Biochemist: The target is septation protein spoVG from unclassified Candidatus Omnitrophota, and the binder is a 68-residue minibinder.
Target sequence: MDIEVSRMFKFDGDGPVKAMADIIIEGQFAVRGFKVVSGKKGLFVGAPARQGKDGKWYDSACAITDEAKQALTATVLKAYEEDGEN
Starting binder sequence: GSEDEYLIEQAGSIFYTVLKRAREDGDREFARSYYRHMERFLRERADNPRAREALAQLQDMYRAFLAA

This is the structural model for those sequences.
């Protein structure tokens, strides 16, 4: 499955959330609102989420296999690190 | 600026991501440190009604996290 990062919006400052990222899947589906977050074990990627009518939050799109999660994470974090200059 | 507004807009969504990871890892300190960081950020911008709304939302989310 081909995943491309279409936009990386990095936040300034020393907070644990580092960036928002938008992706394109297979050159055909755009998914917006992935997050690059710094945790105790290093950077991780959170899926876009929305608040339901019940007030609870839900992922609006997410990888559902370990392989897809790993590929998505690697792609987003690589883009984050490469987009760190200027 | 516009970075602040984007972070305010996405505050709930990002905190949900943080809380979910904190629950999965059993790492309540991660949730607390993120909450305190965002609380400070939002209180510094309390003249913006959206920041006040975001803070109230994060407070509710954090209370629910601690109760579970």
């Amino acid at each position: 499955m081909d995943i491309e990062v279409s936009r990386m919006f990095k936040f300034d400052g020393d907070g644990p959330v580092k960036a928002m990222a938008d992706i394109i899947i297979e050159g055909q589906f755009a998914v917006r609102g992935f997050k690059v977050v710094s945790g105790k074990k290093g950077l991780f990627v959170g899926a876009p989420a929305r608040q339901g009518k019940d007030g609870k939050w839900y992922d609006s799109a997410c990888a559902i296999t370990d392989e897809a999660k790993q590929a998505l994470t690697a792609t987003v974090l690589k883009a984050y690190e490469e987009d760190g200059e200027n | 600026g516009s970075e602040d507004e984007y972070l305010i807009e996405q505050a709930g969504s990002i905190f949900y991501t943080v809380l979910k990871r904190a629950r999965e890892d059993g790492d309540r300190e991660f949730a607390r440190s993120y909450y305190r960081h965002m609380e400070r950020f939002l209180r510094e911008r309390a003249d913006n009604p959206r920041a006040r709304e975001a803070l109230a939302q994060l407070q509710d989310m954090y209370r629910a996290f601690l109760a579970a």
What does the site look like?

Structural biologist: On the target, strands present F9, M20, F44 and W57, a greasy and largely aromatic surface. Around them lie charged residues, including R7, K35 and D59, and a loop running from F11 through D12 and D14 to P16 and V17. The binder is a bundle of three helices. Helix 1 supplies most of the contacts, helix 2 reaches the loop and F44, and helix 3 adds a little near W57. Both the structures and the affinity changes we discuss are computed, and no experiment has tested them.

Biochemist: The starting design is the first reference. Trial 1 makes two edits in helix 1, E3→D and L7→E. Binder E3 touches target F9 and sits near D12, a like charge; binder L7 rests against target F11. What happens?

Structural biologist: The pair is expected to reduce affinity, so the reference stays. D3 and E7 still reach the same target residues, but binder Y16 loses target Y58. A likely factor is the acid at position 7, which puts charge against the greasy ring of F11.

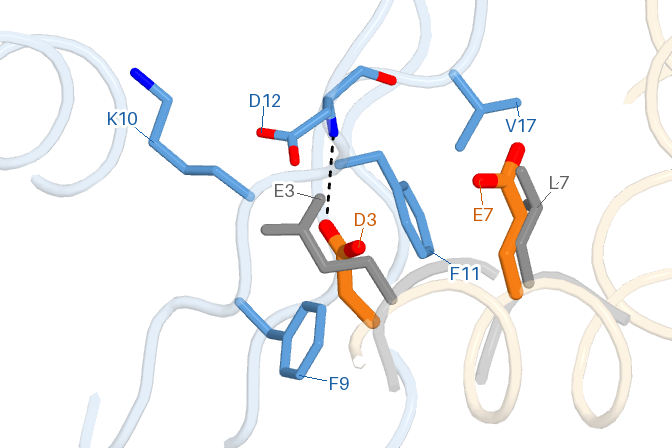
Close-up of E3→D and L7→E near target F9, F11 and D12, with old side chains gray, new ones orange and target residues blue. Only one of the repeated predictions is pictured each time, with dashes for its possible hydrogen bonds; the text goes by what most predictions agree on, which may be fewer bonds.

Biochemist: Trial 2 stays in helix 1 with G12→R and K20→I. Binder G12 has only faint contact with target W57, while binder K20 forms a salt bridge with target D59.

Structural biologist: A predicted loss, and neither edit is kept. R12 does gain contact with W57, but I20 holds nothing on the target steadily. The lost salt bridge probably matters, since isoleucine has no charge to offer D59.

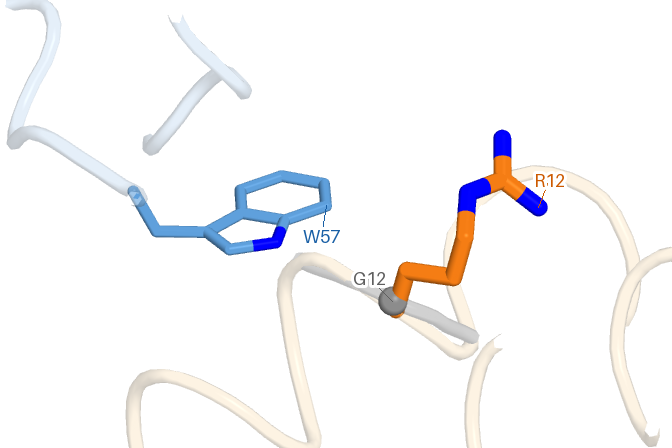
Close-up of G12→R beside target W57.

Biochemist: Trial 3 combines Y16→L, K20→E and R21→A. In the reference, Y16 touches target A49, W57 and Y58, K20 pairs with D59, and R21 lies against F44.

Structural biologist: Here the predicted loss is large, and the reference is unchanged. The model no longer places the binder reliably, so new contacts can't be read. One plausible contributor is E20, which would set a negative charge where the lysine had met negative D59.

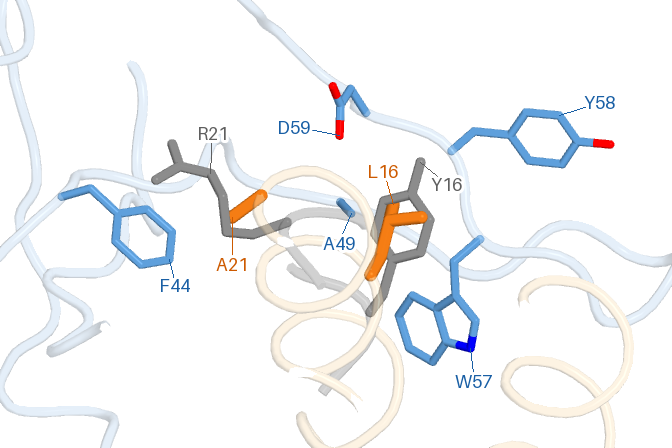
Close-up of Y16→L and R21→A, with target F44, A49, W57, Y58 and D59.

Biochemist: Trial 4 has I14→A, Y16→E and K20→A. Binder I14 touches target V17, M20 and K35; the contacts of Y16 and K20 are as before.

Structural biologist: Affinity is expected to fall, and the edits are dropped. A14 keeps only K35, E16 keeps only W57, and A20 has no steady partner. Binder Y6 finds new hydrogen bonds to target D22 and the backbone of G33, but they don't make up for it. The simplest inference is lost greasy and aromatic surface, together with the lost charge pair.

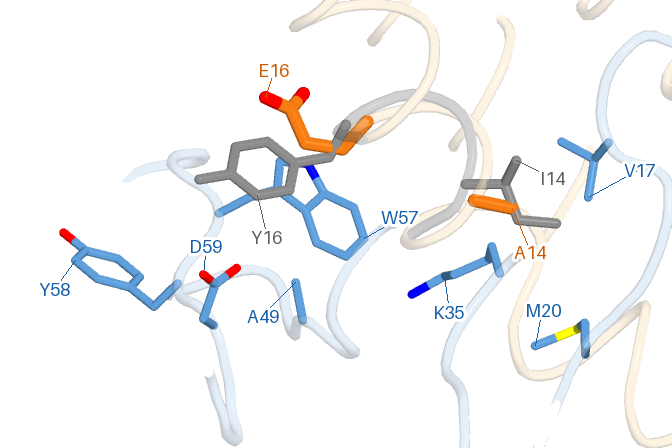
Close-up of I14→A and Y16→E, with target V17, M20, K35, A49 and W57.

Biochemist: Trial 5 tests Y6→L and L19→I in helix 1 and S33→N in helix 2. Binder Y6 hydrogen-bonds to target R7 and touches F9, F11 and M20. L19 and S33 have no steady target contact.

Structural biologist: No clear change in affinity is predicted, so the reference stands. L6 gives up the hydrogen bond but still covers F9, F11 and M20. That suggests greasy contact can serve at position 6 without the tyrosine's hydroxyl.

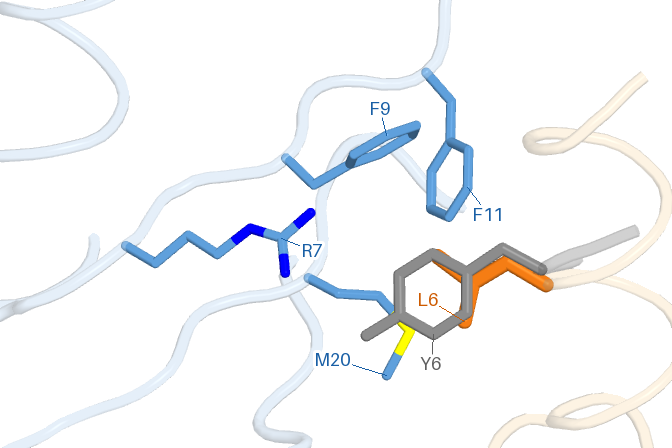
Close-up of Y6→L, with target R7, F9, F11 and M20.

Biochemist: Trial 6 brings Y6→K, S13→E and R21→K, all in helix 1. Binder S13 hydrogen-bonds to target K35 and to the backbone of A49, and touches W57. Y6 and R21 are as described.

Structural biologist: Predicted affinity is about level with the reference, which is kept. K6 holds the same three greasy residues despite sitting near R7, a like charge. E13 forms a salt bridge with K35 and keeps its bond to the A49 backbone, while K21 still touches F44. Much of the chemistry survives, which fits an even result.

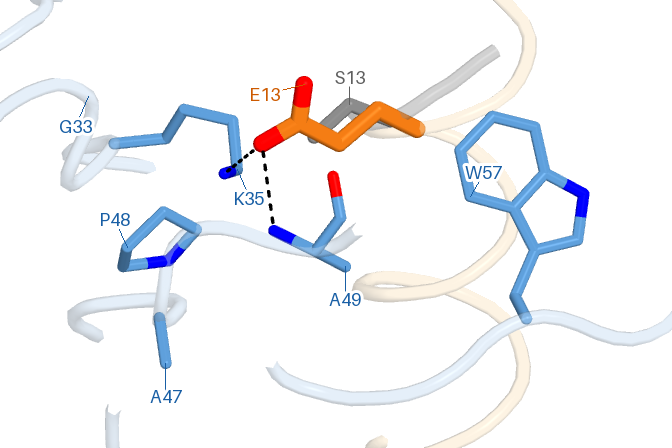
Close-up of S13→E, with target K35, A49 and W57.

Biochemist: Trial 7 pairs L7→F with R21→M. Binder L7 meets target F11, and R21 meets F44.

Structural biologist: This is expected to reduce affinity greatly, and the reference remains. F7 loses F11 and only grazes V17, whereas M21 keeps F44. The larger ring may simply not fit where leucine did, though the two edits can't be separated.

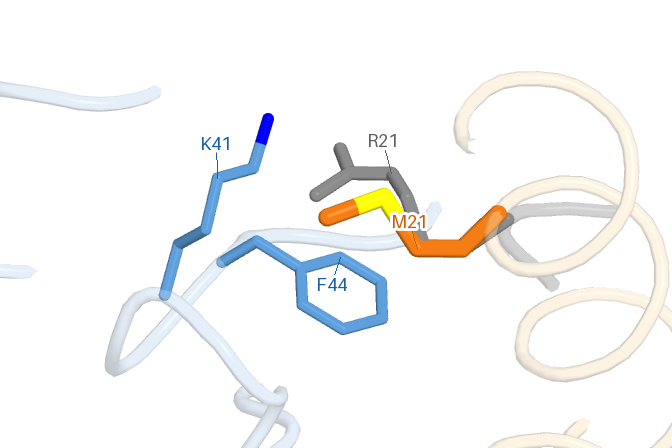
Close-up of R21→M, with target K41 and F44.

Biochemist: Trial 8 spreads over all three helices: K20→A, F30→W and Q57→K. K20 pairs with target D59, F30 in helix 2 touches G39 and F44, and Q57 in helix 3 hydrogen-bonds to target Q51.

Structural biologist: A predicted loss; nothing is carried forward. W30 adds V37 to its contacts, and K57 keeps its bond to Q51. A20, however, has no steady contact, so the missing charge pair with D59 is the likeliest weakness.

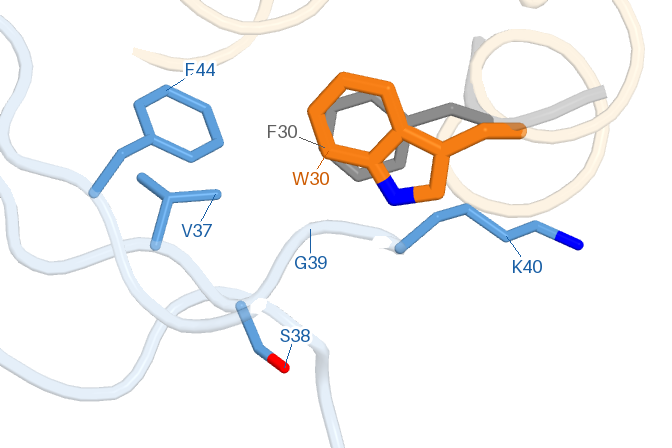
Close-up of F30→W, with target V37, G39 and F44.

Biochemist: Trial 9 trims two greasy side chains, L7→V and F30→I. The first touches target F11, the second G39 and F44.

Structural biologist: The models call it roughly even, so the reference does not move. V7 stays on F11, and I30 stays on F44 while adding P16 and V37. Both replacements are still greasy, which probably lets them do similar work.

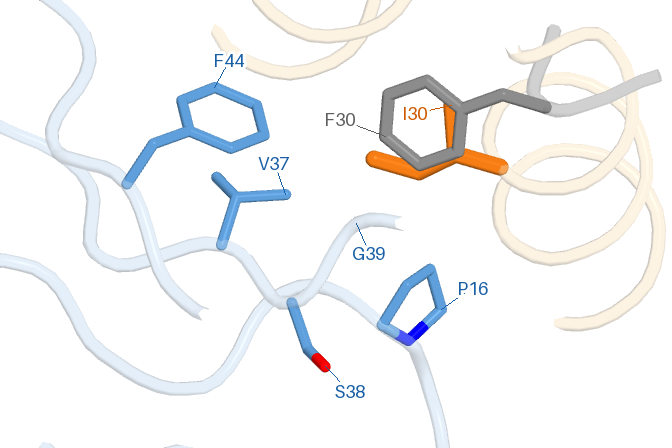
Close-up of F30→I, with target P16, V37, G39 and F44.

Biochemist: Trial 10 puts larger side chains into helix 1: G12→F, S13→Y and T17→L. G12 is only faintly near target W57, S13 bonds to K35 and the A49 backbone, and T17 hydrogen-bonds to K35.

Structural biologist: A large loss in affinity is predicted, and the reference holds. The binder's placement is again too uncertain to read contacts. Added bulk could be crowding this face, and L17 has no polar group for K35, but the trial can't say which edit hurts.

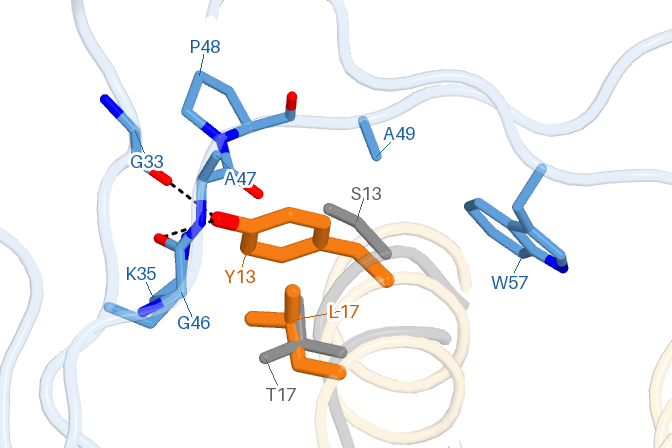
Close-up of S13→Y and T17→L, with target K35, G46, A49 and W57.

Biochemist: Trial 11 joins R21→E in helix 1 with M61→T in helix 3. Binder R21 touches target F44, and binder M61 touches W57.

Structural biologist: Again the expected drop in affinity is large, and both edits are left out. E21 still reaches F44, but T61 has little hold on W57. The shorter, more polar threonine offers less surface to that ring, a reasonable partial explanation.

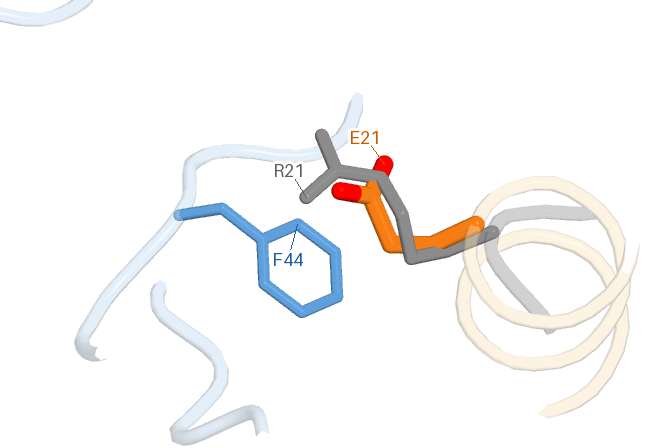
Close-up of R21→E beside target F44.

Biochemist: Trial 12 changes the two ends of the chain, G1→Q in the leading loop and Q57→T in helix 3. G1 touches nothing steadily, and Q57 hydrogen-bonds to target Q51.

Structural biologist: This pair is expected to enhance affinity, and it becomes the new reference. The contacts don't explain why: Q1 still has no steady partner, T57 merely skims Q51 and W57, and the bond to Q51 is gone.

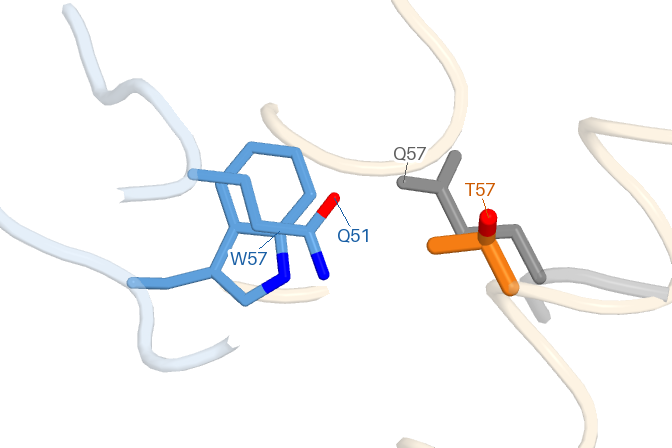
Close-up of Q57→T, with target Q51 and W57.

Biochemist: On that reference, trial 13 makes T17→Q, R21→Y and F30→H. T17 bonds to target K35 and touches F44 and G46; R21 touches F44; F30 touches G39 and F44.

Structural biologist: Predicted affinity falls sharply, and the reference from trial 12 stays. Q17 gains hydrogen bonds to D59 and the A47 backbone but gives up K35 and F44. Y21 keeps F44. H30 bonds to the S38 backbone yet leaves F44, so a polar ring may be a poor stand-in for phenylalanine here.

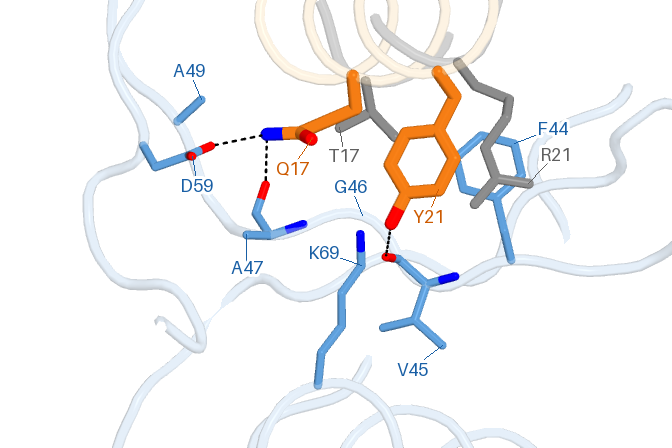
Close-up of T17→Q and R21→Y, with target F44, G46, A47 and D59.

Biochemist: Trial 14 has Y6→R and Q10→N in helix 1 and H37→R in helix 2. Y6 now touches target F9, F11 and M20 without its earlier bond to R7. Q10 touches M20, and H37 touches G15 and P16.

Structural biologist: A predicted gain, so all three edits join the reference. R6 covers the same greasy trio although it sits close to R7, a like charge. N10 stays on M20. R37 forms a salt bridge with D14 and still touches G15. That new pairing of opposite charges is the most visible improvement, though the trial doesn't isolate it.

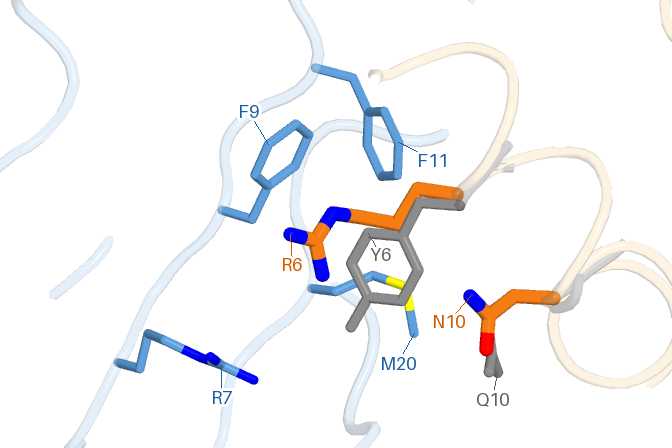
Close-up of Y6→R and Q10→N, with target R7, F9, F11 and M20.

Biochemist: Trial 15 edits two tyrosines, Y16→H and Y34→F. Y16 touches target A49, W57 and Y58; Y34, in helix 2, touches P16 and V17.

Structural biologist: Little or no shift in affinity is predicted, and the reference is retained. H16 loses Y58 but hydrogen-bonds to D59, and F34 keeps both its contacts. An aromatic ring remains at each position, which may be why the result is even.

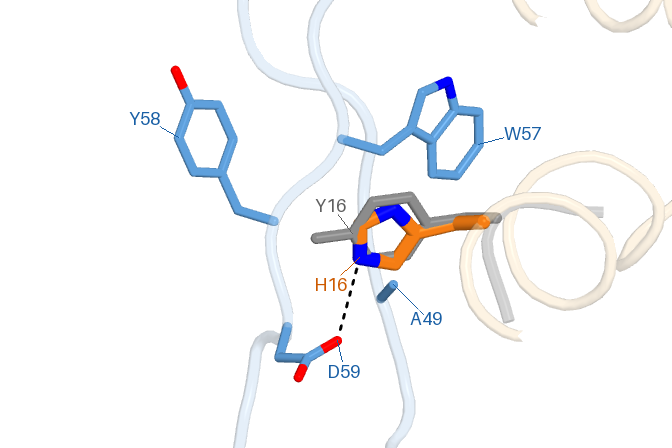
Close-up of Y16→H, with target A49, W57, Y58 and D59.

Biochemist: Trial 16 combines L7→A, Y16→W and R37→D. L7 sits on target F11, Y16 on A49, W57 and Y58, and R37 pairs with D14.

Structural biologist: The computed loss is large; the reference stays put. A7 hardly reaches F11, W16 drops Y58, and D37 has no steady contact. Aspartate can't replace arginine's attraction to D14, and alanine offers F11 little surface. Either could contribute.

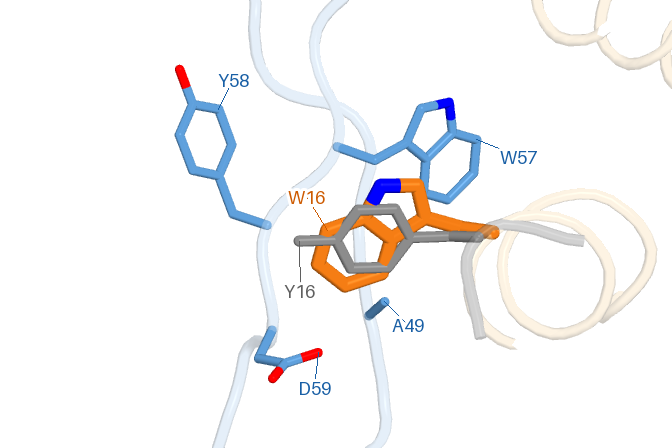
Close-up of Y16→W, with target A49, W57 and Y58.

Biochemist: Trial 17 tries F30→V in helix 2 and M61→Q in helix 3. F30 touches target G39 and F44, and M61 touches W57.

Structural biologist: Affinity is expected to drop steeply, and neither edit is kept. V30 only brushes P16, S38 and G39 and no longer meets F44, while Q61 stays on W57. Valine is probably too small to fill in for phenylalanine, whereas the isoleucine of trial 9 still reached F44.

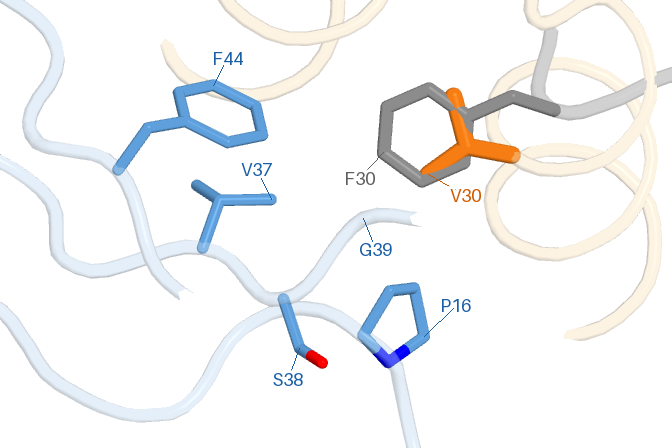
Close-up of F30→V, with target P16, S38, G39 and F44.

Biochemist: Trial 18 returns to helix 1 with S13→E and I14→V. S13 bonds to target K35 and the A49 backbone and touches A49; I14 touches V17 and K35.

Structural biologist: A predicted loss, leaving the reference as it was. E13 makes a salt bridge with K35, keeps the A49 backbone bond and adds W57, and V14 holds both its contacts. Binder T17 loses its bond to K35, but overall the contacts don't account for the result.

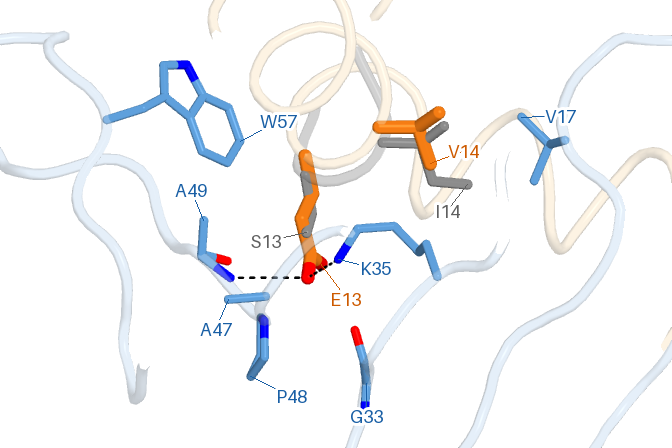
Close-up of S13→E and I14→V, with target V17, K35, A49 and W57.

Biochemist: Trial 19 is E3→M, R21→Q and F30→R. E3 now touches target F9 and F11 and bonds to the D12 backbone, though D12 is a like charge. R21 touches F44, and F30 touches G39 and F44.

Structural biologist: This too is expected to reduce affinity by a wide margin, so the reference is unchanged. M3 keeps F9 and F11 but loses the bond at D12. Q21 stays on F44. R30 bonds to the S38 backbone and leaves F44, as H30 did, so lost greasy contact is again a fair suspicion.

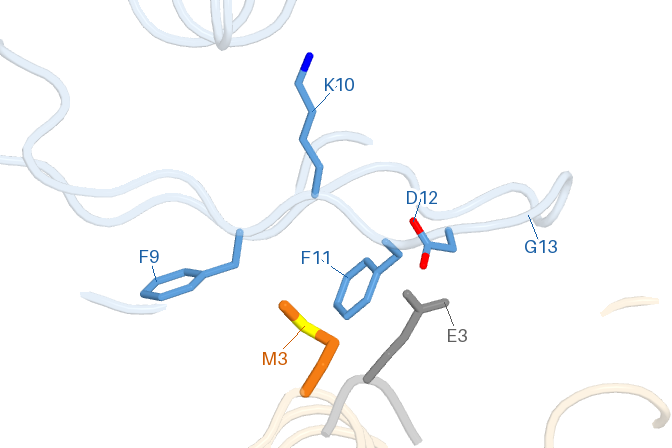
Close-up of E3→M, with target F9, F11 and D12.

Biochemist: Which design ends up best, and what does it carry?

Structural biologist: The one from trial 14, with G1→Q, Y6→R, Q10→N, H37→R and Q57→T. Its predicted affinity is far better than the starting design's, and its modelled interface is confident.
Final binder sequence: QSEDERLIENAGSIFYTVLKRAREDGDREFARSYYRRMERFLRERADNPRAREALATLQDMYRAFLAA

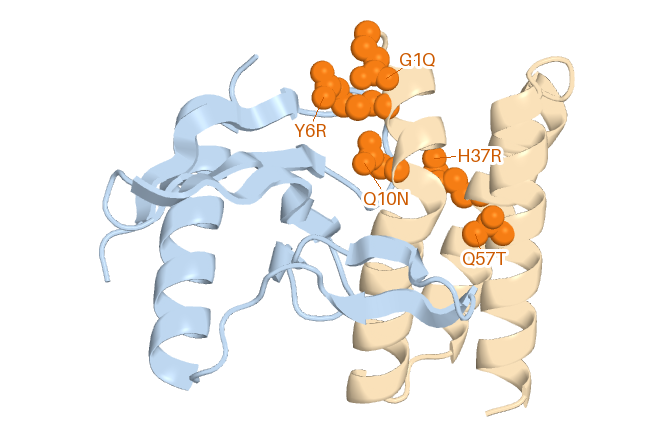
The whole final complex, target pale blue and binder pale orange, with the side chains that differ from the start as orange spheres.

Biochemist: So what does this target want from a binder?

Structural biologist: The predictions favor a first helix that lays greasy and aromatic side chains over the strands and frames them with matched charge. Position 7 wants a mid-sized greasy residue for F11: valine held even, while glutamate, phenylalanine and alanine all came in losing sets. Position 16 wants a ring near W57, where histidine also held, but tryptophan, leucine and glutamate fell in losing sets. At position 30, phenylalanine or isoleucine keeps F44 well; valine, histidine and arginine lost it, and tryptophan kept it in a trial that still lost.

Biochemist: And the polar positions?

Structural biologist: Keep lysine at 20 for D59, since every replacement came in a losing trial, though never alone. Arginine at 37 suits D14, and aspartate there does not look promising. Position 6 is forgiving: leucine and lysine held even, and arginine came with a gain. At 21, only lysine avoided a large loss. Threonine at 17 and methionine at 61 are safest left alone, as is glutamate at 3. Avoid bulk at 12 and 13, and acids facing D59 or D14. Most edits came in groups, so these are leanings rather than proofs, and the benefit of trial 12 remains unexplained.